Scientist: How does a nanobody grip a site where an exposed strand edge and a few greasy side chains lie among charged and polar groups? The target is a copper chaperone from Eubacteriales, possibly just one domain.

Target: MESQLILTVNALTEDCAQTIKNALIRINGVENVIINIENKKIYIEYDDEKINEKLIRETIEDEGYEVK

Starting nanobody: EVQLQASGGGLVQAGGSLRLSCAASGRTSSTSNMAWFRQAPGKEREFVTAIFVRIGITSYTDSVKGRFTISRDNAKNTVYLEMNSLKPEDTAVYYCATIGRHFIISSNSAKNVRYWGQGTQVTVSS

Computed backbone of the complex, before any changes:
């Protein structure tokens, strides 16, 4: 089943957005990742039978970024 | 290939409204994320708004948030931009576009657009 997640990461730059995108797209079940640097939001569509919000959040945090 | 046809532009007074349409056709058009960009005279194309293909999550640039609404009719494979409370600074050529599944919206994001539609002129008089 498709689920959505909208996360805020303070201090998004082009480089950190690229790092976060690359980490998320490797997760089995993540299907769309859109990052808006202007409003600091990450929009994720994922298959909730394969992955969950906790793992997505942890993946971003493991790269060194604070998720609100 | 995806083909995009934007329409609905025109001349309107400040405070007025317009609705733009973008009909999409071709292979993968129904599974693509869609966006609107605009280009004011002498400026680069800039991101305005996007809508995601499946769940319909939307994202807006700050200057249009609360005034513009993007929507999608999946049966017609058409994306709409409802523009309200228009200002002279909204004057631009508006382009619909397809964007990839994994996309970064930035001041340079127009360089990463997959397919562009032809533009439709929106002019807002003061």
């Amino acid at each position: 089943m498709e689920s959505q997640l909208i996360l805020t990461v303070n201090a998004l730059t082009e480089d950190c957005a690229q790092t976060i995108k690359n980490a998320l797209i490797r997760i089995n079940g993540v299907e769309n990742v859109i990052i808006n640097i202007e409003n600091k939001k990450i929009y994720i569509e994922y298959d909730d039978e394969k992955i969950n919000e906790k793992l997505i959040r942890e993946t971003i945090e493991d790269e060194g970024y604070e998720v609100k | 290939e995806v083909q995009l046809q934007a329409s609905g532009g025109g001349l309107v007074q400040a405070g007025g409204s317009l609705r733009l349409s973008c009909a999409a056709s071709g292979r993968t058009s129904s599974t693509s994320n869609m966006a609107w960009f605009r280009q004011a005279p002498g400026k680069e194309r800039e991101f305005v708004t996007a809508i995601f293909v499946r769940i319909g999550i939307t994202s807006y640039t700050d200057s249009v948030k609360g005034r513009f609404t993007i929507s999608r009719d999946n049966a017609k494979n058409t994306v709409y931009l409802e523009m309200n409370s228009l200002k002279p600074e909204d004057t631009a050529v508006y382009y619909c576009a397809t964007i990839g599944r994994h996309f970064i919206i930035s001041s340079n994001s127009a360089k990463n657009v997959r397919y562009w539609g032809q533009g439709t002129q929106v002019t807002v008089s003061s």

Colleague: It has to satisfy backbone hydrogen bonds and cover nonpolar surface without stranding charges. Every structure and outcome here is a prediction, with no binding measurement behind it. Numbering runs sequentially along each chain, not by an antibody scheme. Initially, the binder's CDR3 pairs with the backbone of target V33, I35 and I37, while CDR2 lies across target Q4, I34, Y43 and E45.

Scientist: What does the binder mutation I104→D do in CDR3?

Colleague: It is far inferior by the score. I104 nestles against target A17, Q18, K21 and I37, whereas aspartate leaves no reliable pose. Burying a carboxylate there probably costs too much.

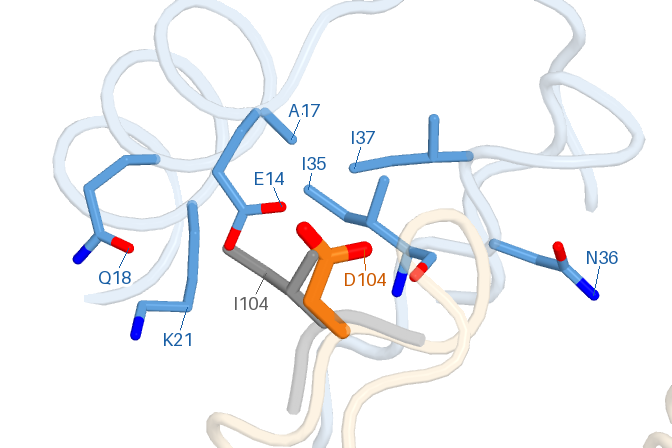
I104→D overlaid on the earlier pose near target A17, Q18, K21 and I37, with the old side chain gray, the new orange and target residues blue. Here and below, any dashes link polar atoms that lie close in one sampled model; the text counts only contacts that most of the models share.

Scientist: And H102→G, nearby?

Colleague: That comes out about level. Histidine rests on target K21, I25 and N32 and hydrogen-bonds to the V33 backbone; glycine only grazes this patch. Binder R101 gains contacts with target I25 and V30, perhaps compensating.

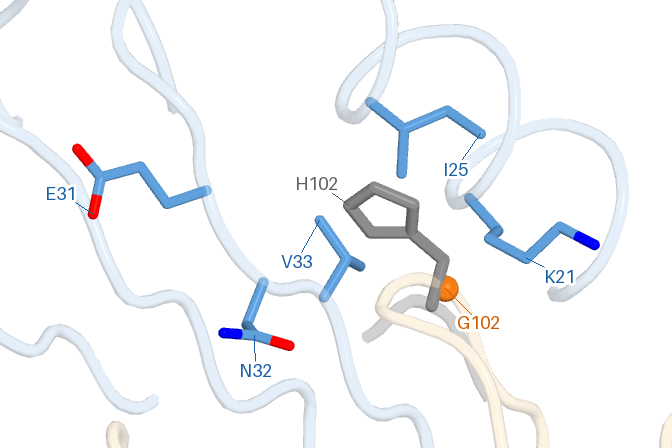
H102→G beside target K21, I25, N32 and V33.

Scientist: What about R54→S+I55→L+I57→G in CDR2, together with R101→Q?

Colleague: The score hardly moves. Position 54 trades its salt bridge to target E2 for a backbone hydrogen bond with E45, which position 55 loses. G57 gives up packing on target Y43, while Q101 adds contact with E31. Losses and gains may cancel.

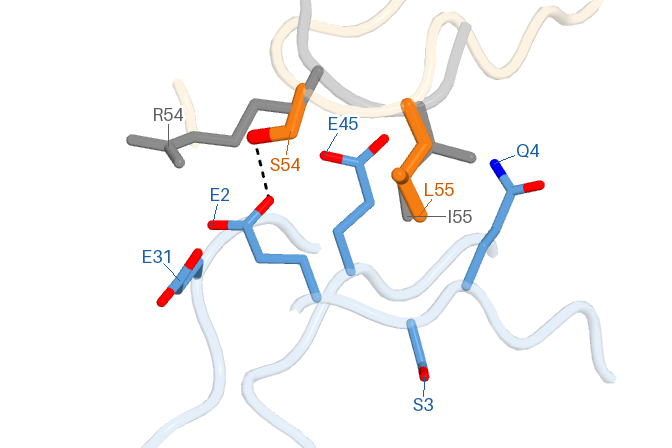
I55→L and R54→S near target E2, S3, Q4 and E45.

Scientist: How does F52→I fare?

Colleague: About the same. Isoleucine retains target I34 and Y43 but loses E45, which forms a salt bridge with binder R54. An aromatic ring seems dispensable here.

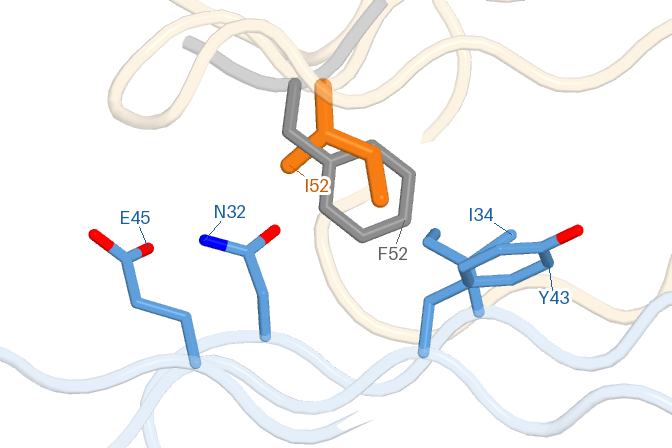
F52→I with target I34, Y43 and E45.

Scientist: And I99→K, at the base of CDR3?

Colleague: By the score, it is inferior. Isoleucine just brushes target I34, and lysine makes no lasting contact. Binder F52 and I55 shed some packing, so the harm may be indirect. The starting design remains the running best.

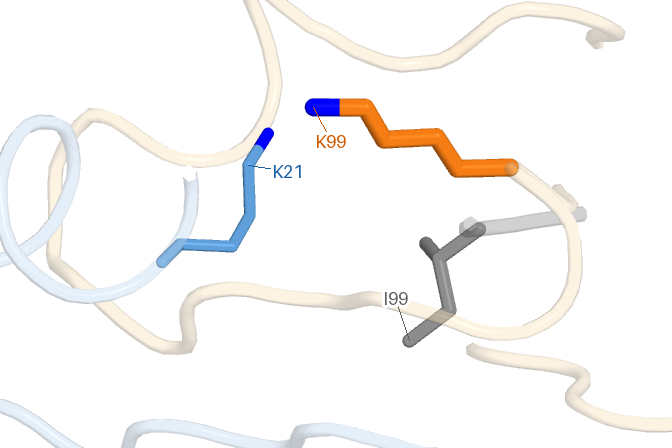
I99→K near target K21, with the old binder overlaid on the new pose.

Scientist: What happens with R54→A alone?

Colleague: This candidate is superior by the score and becomes the running best. The salt bridge to target E2 goes, and alanine merely skims N32 and E45. Binder I55, however, gains a backbone hydrogen bond to target Q4 and packing on N32 and I34. Removing arginine may let CDR2 settle differently.

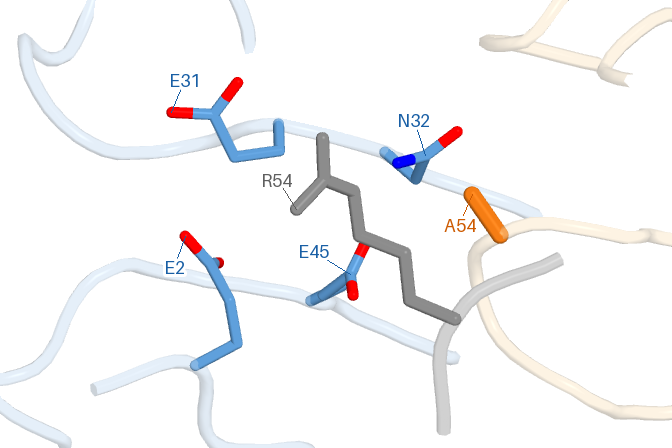
R54→A near target E2, N32 and E45.

Scientist: Building on that, S107→Q in CDR3?

Colleague: Superior by the score, so it joins the running best. Neither side chain touches the target steadily in this comparison. Binder R101 gains a salt bridge to target E31, but the contacts offer no direct explanation.

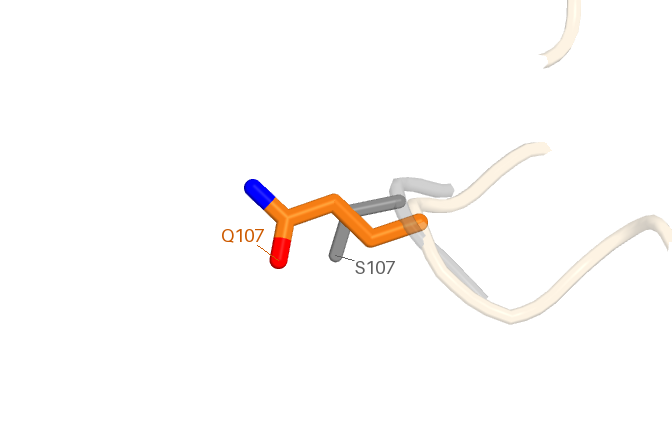
S107→Q, with no target residue close enough to draw.

Scientist: What of S32→A+I99→L+H102→N+F103→L?

Colleague: The combination is far inferior by the score. Binder positions 32 and 99 stay off the target. N102 makes backbone hydrogen bonds with target K21 and N32, and L103 preserves the strand pairing. In CDR2, F52 loses target I34, and I55 loses I44 and its bond to Q4. No single mutation can be blamed.

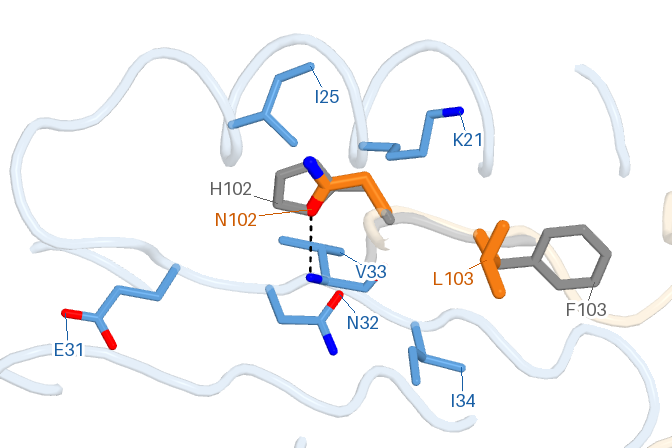
H102→N and F103→L near target K21, I25, N32, V33 and I34.

Scientist: And N33→D+H102→N+F103→L+N108→I?

Colleague: This set is superior by the score, and all four enter the running best. N102 again bonds with target K21 and N32, and L103 now also leans on I34. D33, in CDR1, grazes target N32, while position 108 loses contact with E14. Binder A54 takes over the bond to target Q4, and framework K65 pairs with target E38.

Scientist: Which mutation earns the credit?

Colleague: None is isolated. Since N102 and L103 occur in both sets, their companions evidently matter, possibly by shaping the loops.

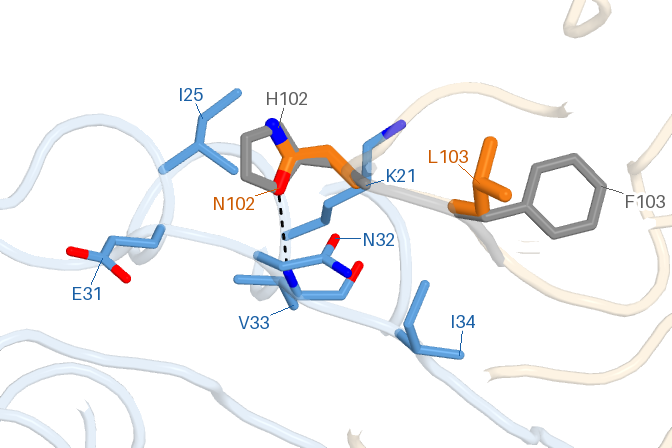
H102→N and F103→L beside target K21, I25, N32, V33 and I34.

Scientist: What does A54→S bring?

Colleague: No real change. Serine keeps the backbone bond to target Q4 and replaces packing on E45 with a hydrogen bond. That may only repay the cost of displacing water, and alanine stays.

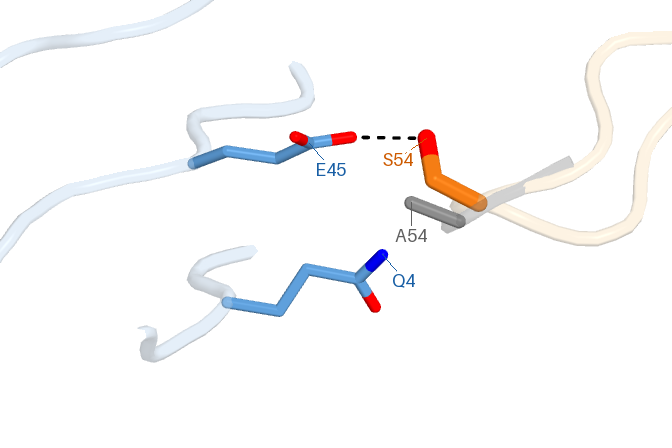
A54→S with target Q4 and E45.

Scientist: How about F52→L+I55→L+I57→E+R101→G?

Colleague: By the score, that is far inferior. L52 scarcely reaches target I34, though L55 keeps isoleucine's contacts. E57 swaps packing on target Y43 for hydrogen bonds to N39 and Y43. G101 loses the bond to the target's E31 backbone, and the links from binder A54 to Q4 and K65 to E38 vanish. Thinner packing, a looser CDR3 or added acid near an acidic surface could each contribute.

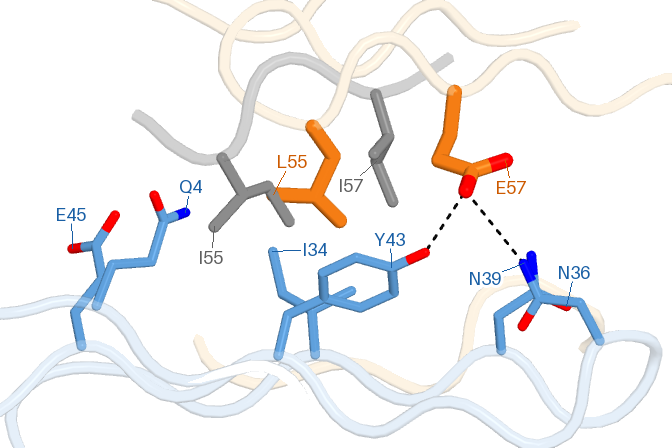
I55→L and I57→E near target I34, N39, Y43 and E45.

Scientist: And I104→G?

Colleague: Far inferior by the score. Isoleucine sits against target A17, Q18, I35 and I37; with glycine, no dependable pose emerges. Since glycine adds no charge, this and the aspartate result together suggest that the nonpolar bulk itself matters.

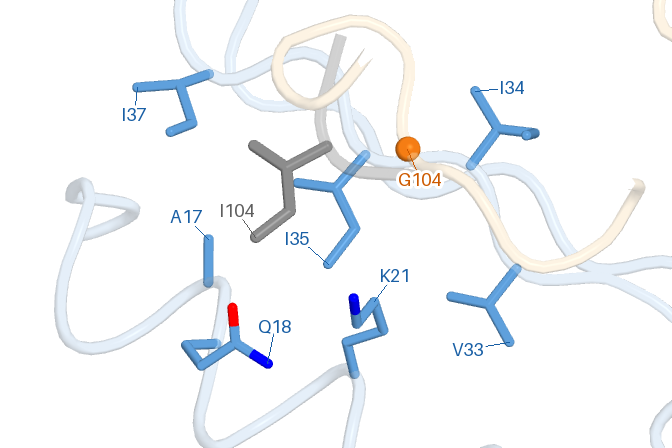
I104→G overlaid on the earlier pose among target A17, Q18, I35 and I37.

Scientist: What about A54→P?

Colleague: Proline is inferior by the score. It touches target Q4 but loses the backbone hydrogen bond and the E45 contact, and binder I55 slips off target I34. Its missing amide hydrogen and rigid ring are plausible causes.

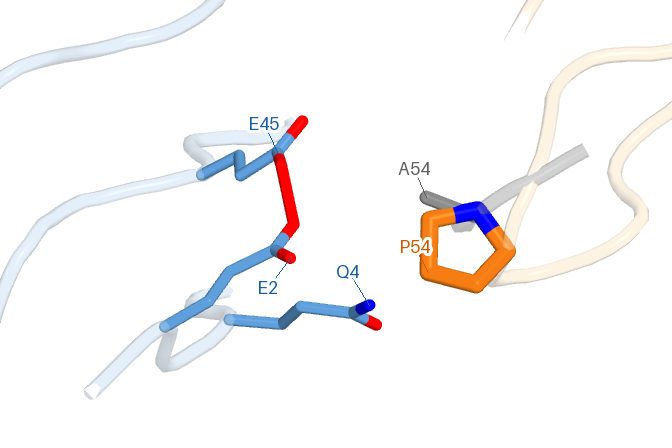
A54→P near target E2, Q4 and E45.

Scientist: Next door, I55→Y?

Colleague: Essentially a tie. Tyrosine keeps target Y43, reaches Q4, I6 and E45, and hydrogen-bonds to the I44 backbone, but leaves I34. The wider footprint brings no predicted advantage.

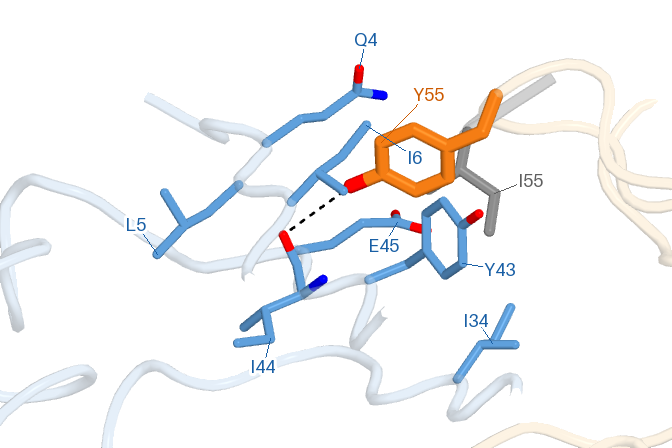
I55→Y among target Q4, I6, I34, Y43, I44 and E45.

Scientist: And A54→W?

Colleague: It scores much like the running best. Tryptophan spreads over target Q4, Y43, I44 and E45 and hydrogen-bonds to E45. The backbone bond to Q4 disappears, as does binder I57's packing on Y43. Bulk evidently fits, so size alone is unlikely to explain arginine's poorer showing.

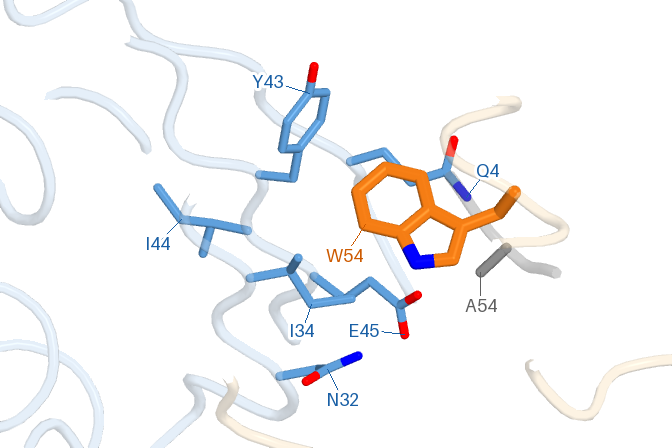
A54→W against target Q4, Y43, I44 and E45.

Scientist: What does Q107→Y do?

Colleague: It is far inferior by the score. In the running best, Q107 now hydrogen-bonds to target E14, as does binder S106. Tyrosine only lies against E14, and both bonds are lost, probably leaving that carboxylate poorly satisfied.

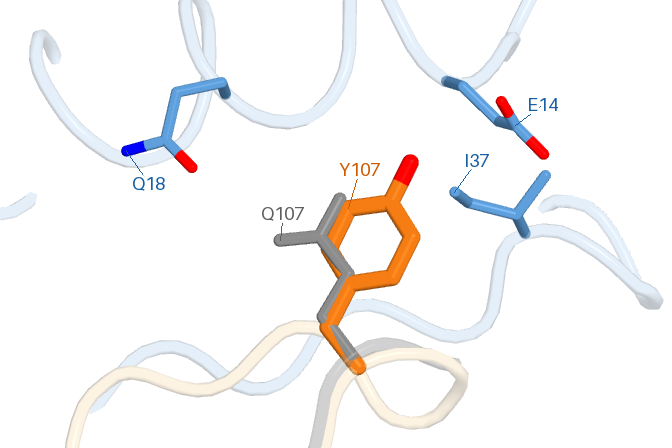
Q107→Y near target E14, Q18 and I37.

Scientist: So which design is best overall?

Colleague: The one carrying N33→D+R54→A+H102→N+F103→L+S107→Q+N108→I. It is far superior to the start by the score, with a confidently predicted interface.

Final nanobody: EVQLQASGGGLVQAGGSLRLSCAASGRTSSTSDMAWFRQAPGKEREFVTAIFVAIGITSYTDSVKGRFTISRDNAKNTVYLEMNSLKPEDTAVYYCATIGRNLIISQISAKNVRYWGQGTQVTVSS

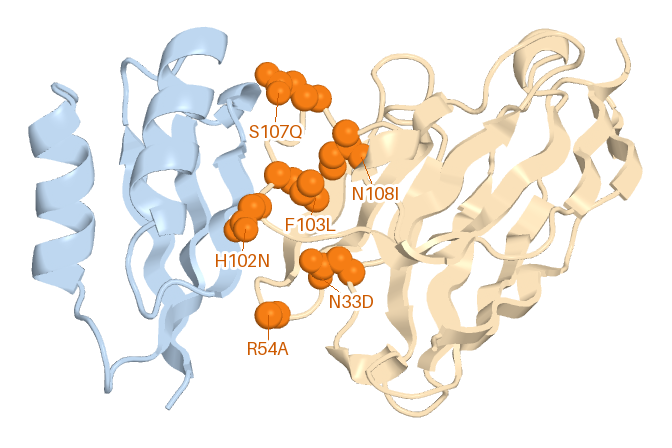
The final complex, target pale blue and binder pale orange, with side chains that differ from the start as orange spheres.

Scientist: What does this target want from a binder?

Colleague: The predictions favor a CDR3 that pairs with the backbone of target V33 and I35 through binder positions 103 and 105, anchored by a bulky nonpolar side chain, here isoleucine, at 104. Polar partners at 106 and 107 suit target E14. Binder R101 and N102 add hydrogen bonds around target K21 and E31 to V33, and K65 meets target E38.

In CDR2, they favor nonpolar side chains at 52, 55 and 57 covering target I34 and Y43, with some freedom of shape. Alanine suffices at 54, where serine and tryptophan do about as well. They disfavor aspartate or glycine at 104, tyrosine at 107, lysine at 99, and arginine or proline at 54.